The target is the plasmid stabilization system protein from Sphingobacteriaceae.

Target sequence: MSHPISVSKTALETFETIRNQIRERLGKKAVEDFERNTIKILTLIQQSPYMYKETELNPNIRKGLIKKVSSVFYEIKSDRIEVLFFWDNRQEPML

Starting nanobody, numbered sequentially along its chain: QVQLQESGGGLVQPGGSLRLSCIASGRTSSIYAMGWFRQVPGKERTFVSGIVWDYGYTYYVNSVKGRFTISRDRAKNTVYLQMNSLKPEDTAVYYCAARSASTGKNYWGQGTQVTVSS

Folding the sequences together gives this model.
């Protein structure tokens, strides 16, 4: 049985910020594509939580890719998959 | 609207230690990651170490693993970099950085010089 996905407050805020940046730069069609691709990636993570490589942050923290625009960081916990934050890949890396 | 102020840089002999501090002020509630970068004149600024603010998870580039330790004091909005076993190649300007969830931007301090020399 797959674990439920939990989305942290930081994850919601970072997602909204990236979505707003996409709207400003590329318009509504690009926002819709981003939202659809995000749902697709989260669904895949729920089905196969270990499909992405571990990060150096922690063996249980993995980084999924949402096209080339964004990454999603998530942690596999015993009872859930927690989405920690979204990262804009076009900015200077910090993790 | 996040201001960062570094301190703790200086001149030290090889093998020595320094502790850098960076205090964040302003609109800090949205900061979800802080860390340290360094820059040698004529080269791009490079990442050194970071910490995920709420969870405390840490990351280090390979060249500093085992020698540098990043930590935070959430009550003081402060991140630290304990730098041990310093080498001449660690000589650089060290910048504190903070990443805001609400703006998506990195905020930077003014930098603090670390010089490792005999």
């Amino acid at each position: 049985m797959s674990h439920p996905i939990s989305v942290s407050k930081t994850a919601l805020e970072t997602f909204e910020t990236i979505r707003n940046q996409i709207r400003e730069r590329l318009g509504k069609k690009a926002v819709e594509d981003f939202e659809r691709n995000t749902i697709k990636i989260l669904t895949l993570i729920q089905q196969s939580p270990y499909m992405y490589k571990e990060t150096e942050l922690n063996p249980n923290i993995r980084k999924g890719l949402i096209k080339k625009v964004s990454s999603v960081f998530y942690e596999i916990k015993s009872d859930r998959i927690e989405v920690l934050f979204f990262w804009d890949n076009r900015q200077e890396p910090m993790l | 609207q996040v201001q960062l102020q570094e301190s703790g840089g200086g001149l030290v002999q090889p093998g020595g230690s320094l502790r850098l501090s960076c205090i964040a002020s302003g609109r800090t509630s949205s900061i979800y990651a802080m860390g340290w970068f360094r820059q040698v004149p004529g080269k791009e600024r490079t990442f050194v170490s970071g910490i995920v603010w709420d969870y405390g998870y840490t990351y280090y580039v390979n060249s500093v693993k085992g020698r540098f330790t990043i930590s935070r004091d959430r009550a003081k909005n402060t991140v630290y970099l304990q730098m041990n076993s310093l080498k001449p190649e660690d000589t650089a300007v060290y910048y504190c950085a903070a990443r805001s969830a609400s703006t998506g931007k990195n905020y930077w301090g003014q930098g603090t010089q670390v010089t490792v020399s005999s």

Every structure and every effect on binding described here comes from computation, not from measurement.

The first candidate makes three edits to the nanobody: serine 30 to valine, valine 52 to isoleucine and arginine 99 to lysine. Ser30 grazes the target's Glu13, and Val52 rests on its Phe85 and Leu95. Arg99, in CDR3, lies against target Trp87, Gln91 and Met94, hydrogen bonding to Gln91 and the Glu92 backbone. Together the edits are expected to hurt badly. No reliable pose emerges to explain why, and the starting design remains the parent.

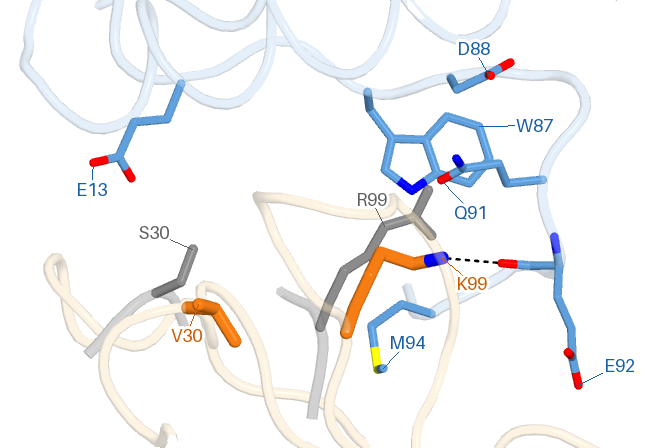
Arginine 99 to lysine and serine 30 to valine, with old side chains gray, new ones orange and target residues, including Glu13, Trp87 and Gln91, blue. These views use one predicted model apiece and draw its polar contacts as dashes; the text follows the consensus of the predictions, so the two can differ.

Next come tyrosine 32 to phenylalanine, tyrosine 55 to glutamate and alanine 98 to leucine. Tyr32 covers target Thr10, Thr14, Phe85 and Trp87; Tyr55 hydrogen bonds to Glu82 and leans on Leu84; Ala98 brushes Met94. By the model, this candidate is less likely to bind. Its placement is uncertain, but a carboxylate at 55 could repel the target's Glu82.

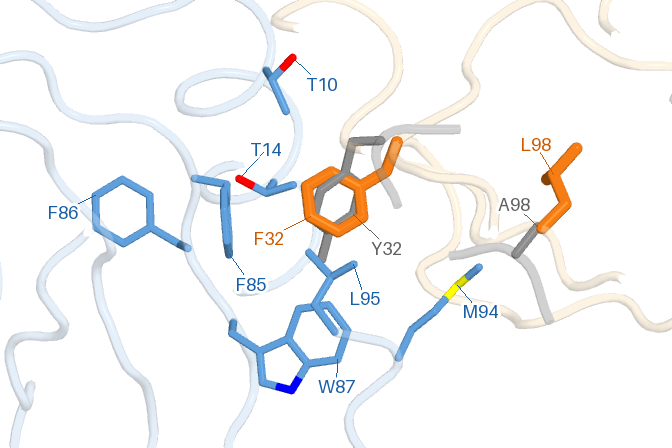
Tyrosine 32 to phenylalanine and alanine 98 to leucine, near target Phe85, Trp87 and Met94.

Another candidate changes arginine 99 to isoleucine, serine 102 to glycine and asparagine 106 to histidine. Beyond Arg99's contacts, this involves a backbone hydrogen bond from Ser102 to target Thr17, and Asn106's light touch on Gln91, Glu92 and Met94. Predicted binding falls sharply, with no dependable pose. Isoleucine lacks arginine's reach and polar tip, which may contribute.

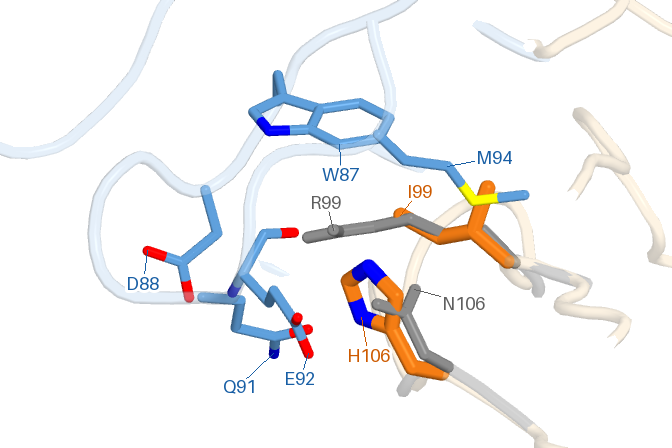
Arginine 99 to isoleucine and asparagine 106 to histidine, overlaid on the parent's pose by target Gln91, Glu92 and Met94.

Glycine 35 to lysine, threonine 58 to asparagine and glycine 104 to serine follow. Gly35 just reaches target Met94, Thr58 skims Leu57, and the Gly104 backbone hydrogen bonds to Gln91. The set is expected to hurt greatly. The model cannot place it firmly; perhaps there is no room for lysine beside the target's Met94.

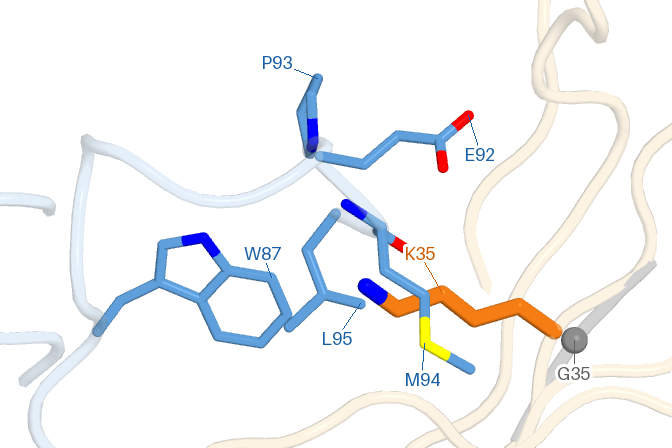
Glycine 35 to lysine, overlaid on the parent's pose near target Met94 and Leu95.

The next edits are tyrosine 55 to asparagine, tyrosine 57 to serine and alanine 101 to isoleucine. Like Tyr55, Tyr57 combines packing with a hydrogen bond, lying on target Asn58 and Ile61 and bonding to Glu75. Ala101 meets Glu13, with its backbone bonded to Thr17. This candidate is much less likely to bind, by the model, and has no settled pose. Removing two CDR2 rings probably sacrifices surface that small polar residues cannot replace.

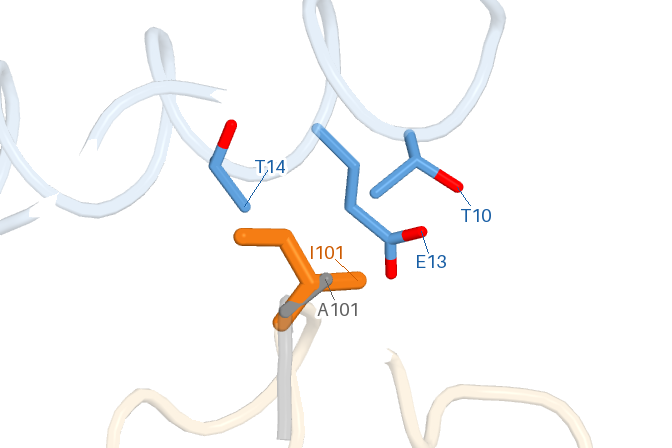
Alanine 101 to isoleucine, overlaid on the parent's pose beside target Thr10, Glu13 and Thr14.

A further candidate combines arginine 99 to proline, lysine 105 to serine and asparagine 106 to aspartate. All three original residues touch target Gln91, Arg99 closely and the others faintly. A large loss of binding is predicted. No pose is trustworthy, though trading two positive charges for a negative one seems ill suited to the area around the target's Glu92.

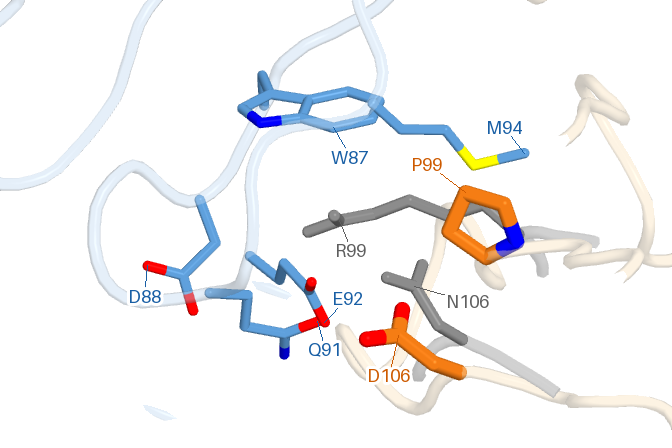
Arginine 99 to proline and asparagine 106 to aspartate, overlaid on the parent's pose near target Asp88, Gln91 and Glu92.

Methionine 34 to valine, glycine 35 to tyrosine and tyrosine 59 to lysine come together. Met34 and Gly35 lie at the fringe of target Met94, while Tyr59 sits on Leu57 and Leu95. The combination is expected to hurt severely and leaves the pose unresolved. Lysine may be a poor substitute for a ring against the target's two leucines.

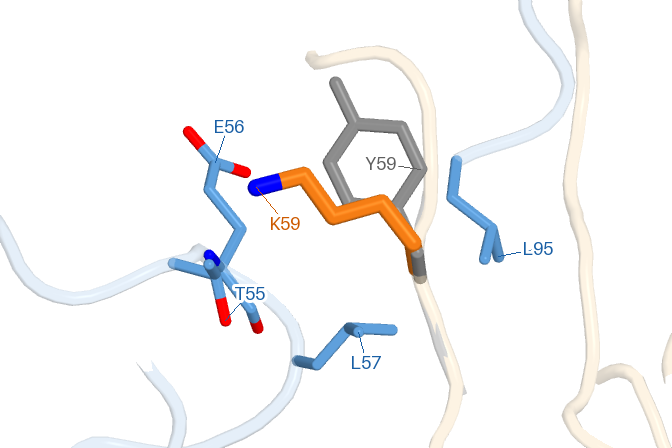
Tyrosine 59 to lysine, overlaid on the parent's pose by target Leu57 and Leu95.

Then come tyrosine 32 to glycine, glycine 35 to isoleucine and tyrosine 59 to histidine. Both tyrosines cover nonpolar target residues, including Phe85 and Leu95, whereas Gly35 hardly meets Met94. The model makes binding far less likely and offers no firm pose. Lost aromatic surface and crowding at 35 are both plausible causes.

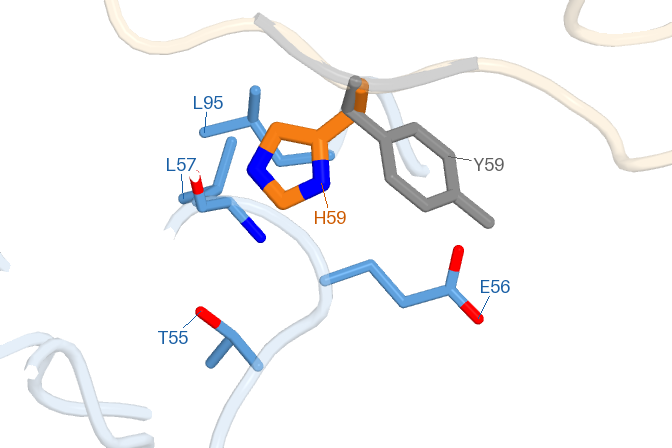
Tyrosine 59 to histidine, overlaid on the parent's pose by target Leu57 and Leu95.

Serine 30 to valine and arginine 99 to lysine return, now with alanine 33 to leucine. Ser30 and Ala33, in CDR1, only graze target Glu13 and Met94 respectively, while Arg99 spans Trp87, Gln91 and Met94. These edits are expected to help, and the candidate becomes the parent. In a shifted pose, Leu33 lies against target Trp87 and Met94, Lys99 keeps only Met94, and Val30 has no lasting contact. The nanobody's Arg45 loses a salt bridge to Glu92, while its Tyr55 gains a hydrogen bond to Ser8. The first candidate shared two of these edits, so the difference lies in adding Leu33, keeping Val52, or both. Leucine probably fills nonpolar space that alanine left empty.

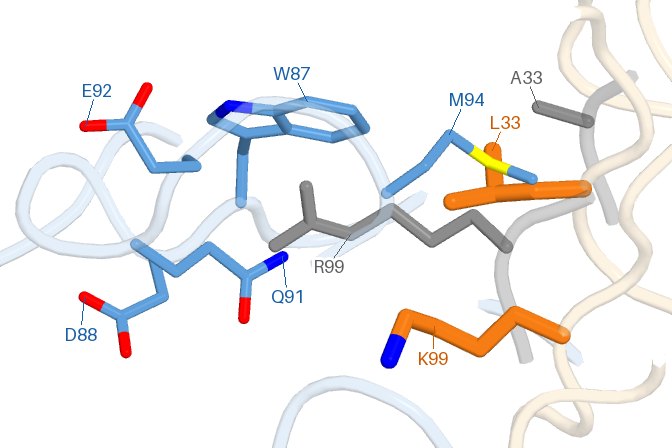
Arginine 99 to lysine and alanine 33 to leucine, with target Trp87, Gln91 and Met94.

This parent receives tyrosine 32 to arginine, leucine 33 to valine and glycine 56 to asparagine. Tyr32 now covers target Thr10, Thr14 and Phe85, Leu33 meets Trp87 and Met94, and Gly56 skims Asn58. The result is less likely to bind, by the model. Arg32 retains only Thr10, Val33 reaches Met94 and Leu95 but not Trp87, and Asn56 stays peripheral. Losing contact with both target aromatics is the likely cost.

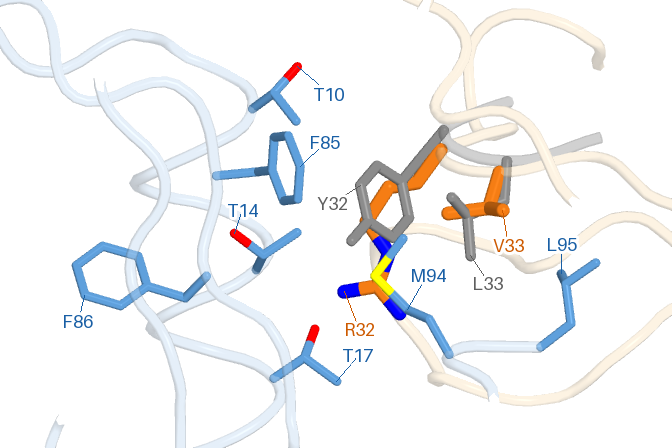
Tyrosine 32 to arginine and leucine 33 to valine, near target Thr10, Phe85 and Met94.

The following candidate carries tyrosine 57 to leucine, alanine 97 to lysine and glycine 104 to aspartate. Tyr57 nestles among target Thr55, Asn58, Ile61, Phe73 and Phe85; Ala97 brushes Met94, and Gly104 brushes Thr17. Expected binding drops steeply. Without a credible pose, the lost ring and the two new charges all remain suspects.

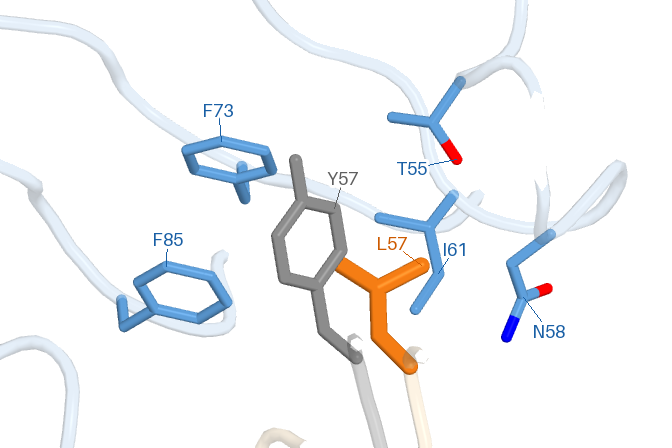
Tyrosine 57 to leucine, among target Asn58, Ile61, Phe73 and Phe85.

Next are leucine 33 to phenylalanine, glycine 56 to aspartate and serine 102 to leucine. Leu33 adjoins target Trp87 and Met94, while Gly56 lightly touches Asn58, and Ser102 Glu13 and Thr17. The edits are expected to hurt considerably. The pose is indeterminate, although a rigid ring may overfill the space leucine occupies.

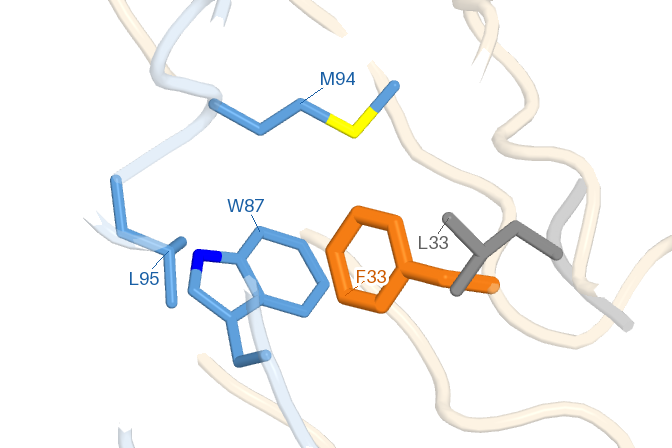
Leucine 33 to phenylalanine, beside target Trp87, Met94 and Leu95.

Tyrosine 32 to phenylalanine, tyrosine 57 to phenylalanine and alanine 101 to lysine remove two hydroxyls and add a charge. The tyrosines both touch target Phe85, and Ala101 lies on Glu13. By the model, binding becomes less likely. Phe32 adds Trp87 and Lys101 forms a salt bridge with Glu13, but Phe57 exchanges Thr55, Phe73 and Phe85 for Leu84. The nanobody's Tyr59 also leaves target Trp87 and Pro93. These losses may outweigh the salt bridge, since exposed ion pairs often contribute little.

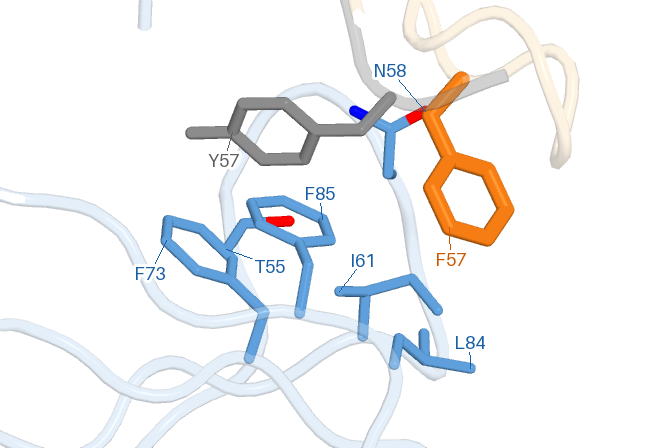
Tyrosine 57 to phenylalanine, among target Ile61, Phe73, Leu84 and Phe85.

Tyrosine 32 to phenylalanine is then joined by lysine 99 to arginine and glycine 104 to asparagine. Tyr32 covers target Thr10, Thr14 and Phe85, Lys99 rests on Met94, and Gly104 scarcely reaches Thr17. This candidate is more likely to bind, by the model, and takes over as parent. The pose shifts: Phe32 adds Trp87, and Arg99 lies along Trp87 and Gln91, bonding to the Glu92 backbone. Asn104 lightly touches target Thr17, Ile18, Gln21, Asp88 and Gln91. The nanobody's Leu33 gains Leu95 and its Tyr55 bonds to Glu82, though its Val52 leaves Phe85. The benefit may come from this overall reseating; no edit is isolated.

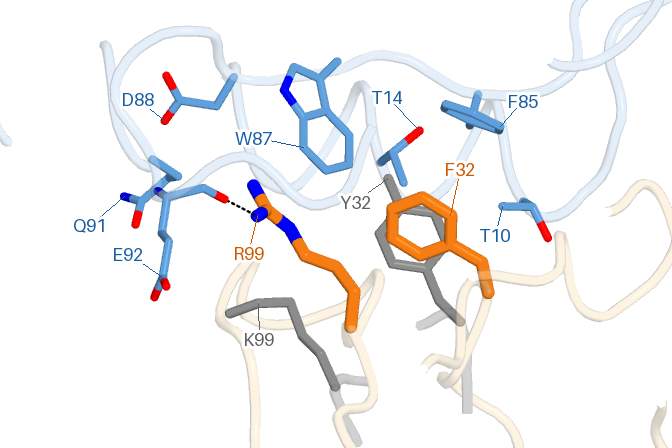
Tyrosine 32 to phenylalanine and lysine 99 to arginine, with target Phe85, Trp87, Gln91 and Glu92.

On that parent come leucine 33 to methionine, alanine 101 to lysine and asparagine 106 to serine. Leu33 contacts target Trp87, Met94 and Leu95, Ala101 meets Glu13, and Asn106 grazes Glu92 and Met94. The edits are expected to hurt. Met33 adds Phe85 and Lys101 again pairs with Glu13, while Ser106 withdraws from Glu92 and the nanobody's Tyr57 loses Asn58. These mixed changes do not clearly explain the decline.

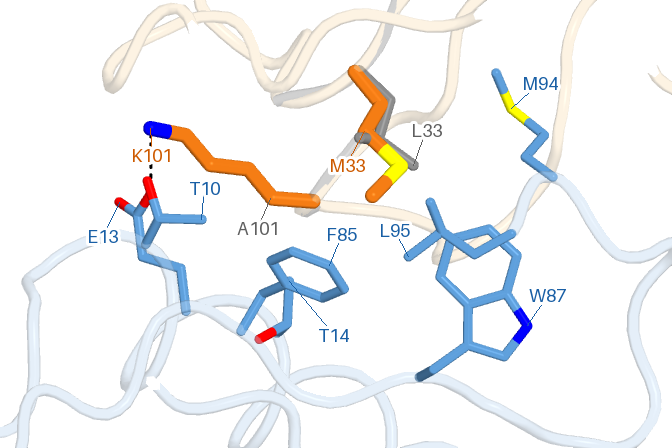
Leucine 33 to methionine and alanine 101 to lysine, near target Glu13, Phe85 and Trp87.

Another candidate takes leucine 33 to methionine, tyrosine 57 to phenylalanine and asparagine 104 to glycine. Leu33 holds its nonpolar patch, Tyr57 hydrogen bonds to target Glu75, and Asn104 sits loosely near Gln21 and Gln91. Binding is far less likely, by the model, and no convincing pose appears. Phenylalanine cannot make the bond to Glu75, which may be part of the cause.

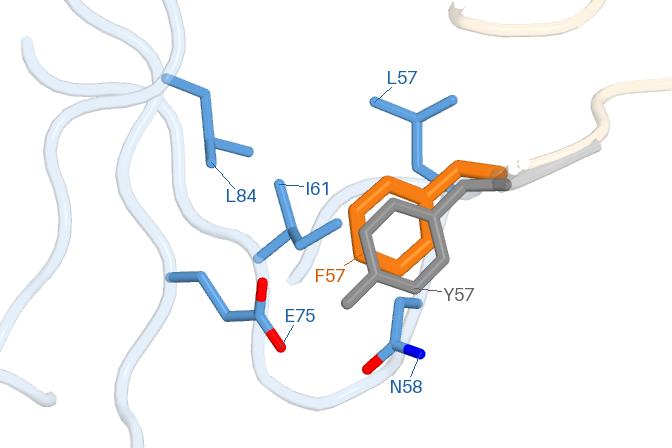
Tyrosine 57 to phenylalanine, overlaid on the parent's pose by target Asn58, Ile61 and Glu75.

The next candidate has phenylalanine 32 to tyrosine, valine 52 to isoleucine and arginine 99 to lysine. Phe32 covers target Thr10, Thr14, Phe85 and Trp87, Val52 touches Leu57, and Arg99 lies along Trp87 and Gln91. The set is expected to help and is kept. Tyr32 gives up Trp87, but Ile52 reaches Ile61 and Phe85. Lys99 contacts Trp87, Gln91 and Met94, hydrogen bonding to Gln91 and the Glu92 backbone. Isoleucine's extra carbon plausibly improves the nonpolar fit. The same edits at 52 and 99 appeared in the very first candidate, which lacked Leu33 and Asn104, so their value seems to depend on context.

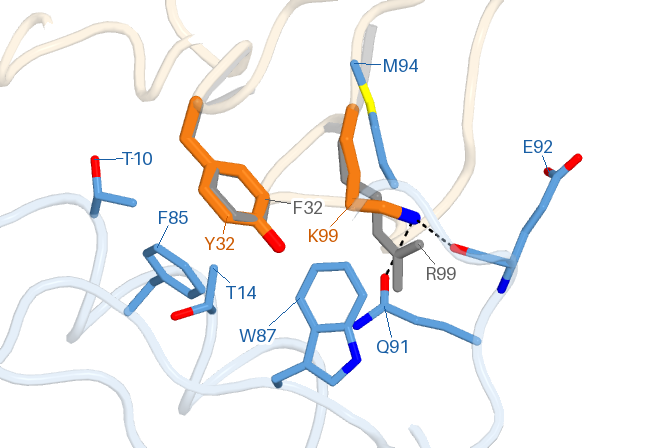
Phenylalanine 32 to tyrosine and arginine 99 to lysine, with target Phe85, Trp87, Gln91 and Met94.

This is the best design overall, with a confidently modelled interface and far better predicted binding than the start. It carries forward Val30, Leu33, Ile52, Lys99 and Asn104.

Final sequence: QVQLQESGGGLVQPGGSLRLSCIASGRTSVIYLMGWFRQVPGKERTFVSGIIWDYGYTYYVNSVKGRFTISRDRAKNTVYLQMNSLKPEDTAVYYCAAKSASTNKNYWGQGTQVTVSS

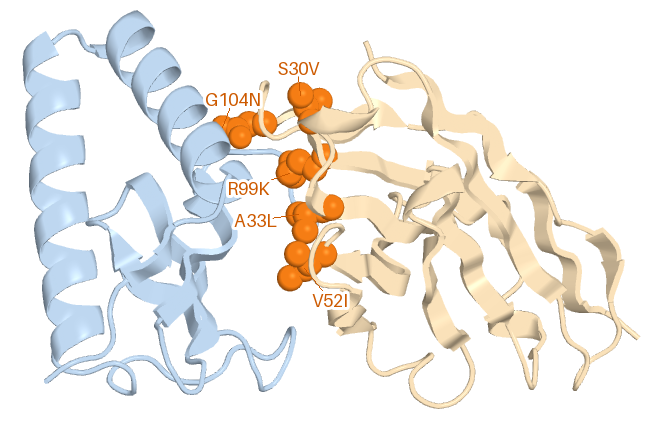
The whole final complex, with the target pale blue, the nanobody pale orange and side chains that differ from the start as orange spheres.

The predictions favor a binder that covers the target's Phe85, Trp87, Met94 and Leu95 with well-fitted nonpolar groups: an aromatic ring at 32, leucine at 33 and, in that setting, isoleucine at 52. They favor keeping the tyrosines at 55, 57 and 59, which combine packing with hydrogen bonds to target Glu82, Glu75 and the Met94 backbone respectively. Position 99 suits lysine or arginine, long enough to lie along the target's Trp87 and bond near Gln91 and Glu92. The backbone of binder residues 101 to 103 bonds to the target helix at Thr17 and Gln21, and asparagine at 104 adds another bond to Gln21.

The predictions disfavor candidates that enlarge Gly35, replace the CDR2 tyrosines, put isoleucine or proline at 99, introduce acidic side chains, or place lysine at 101 opposite the target's Glu13. Because the edits came in groups, these are patterns across candidates, and the expected effect of any one edit remains uncertain.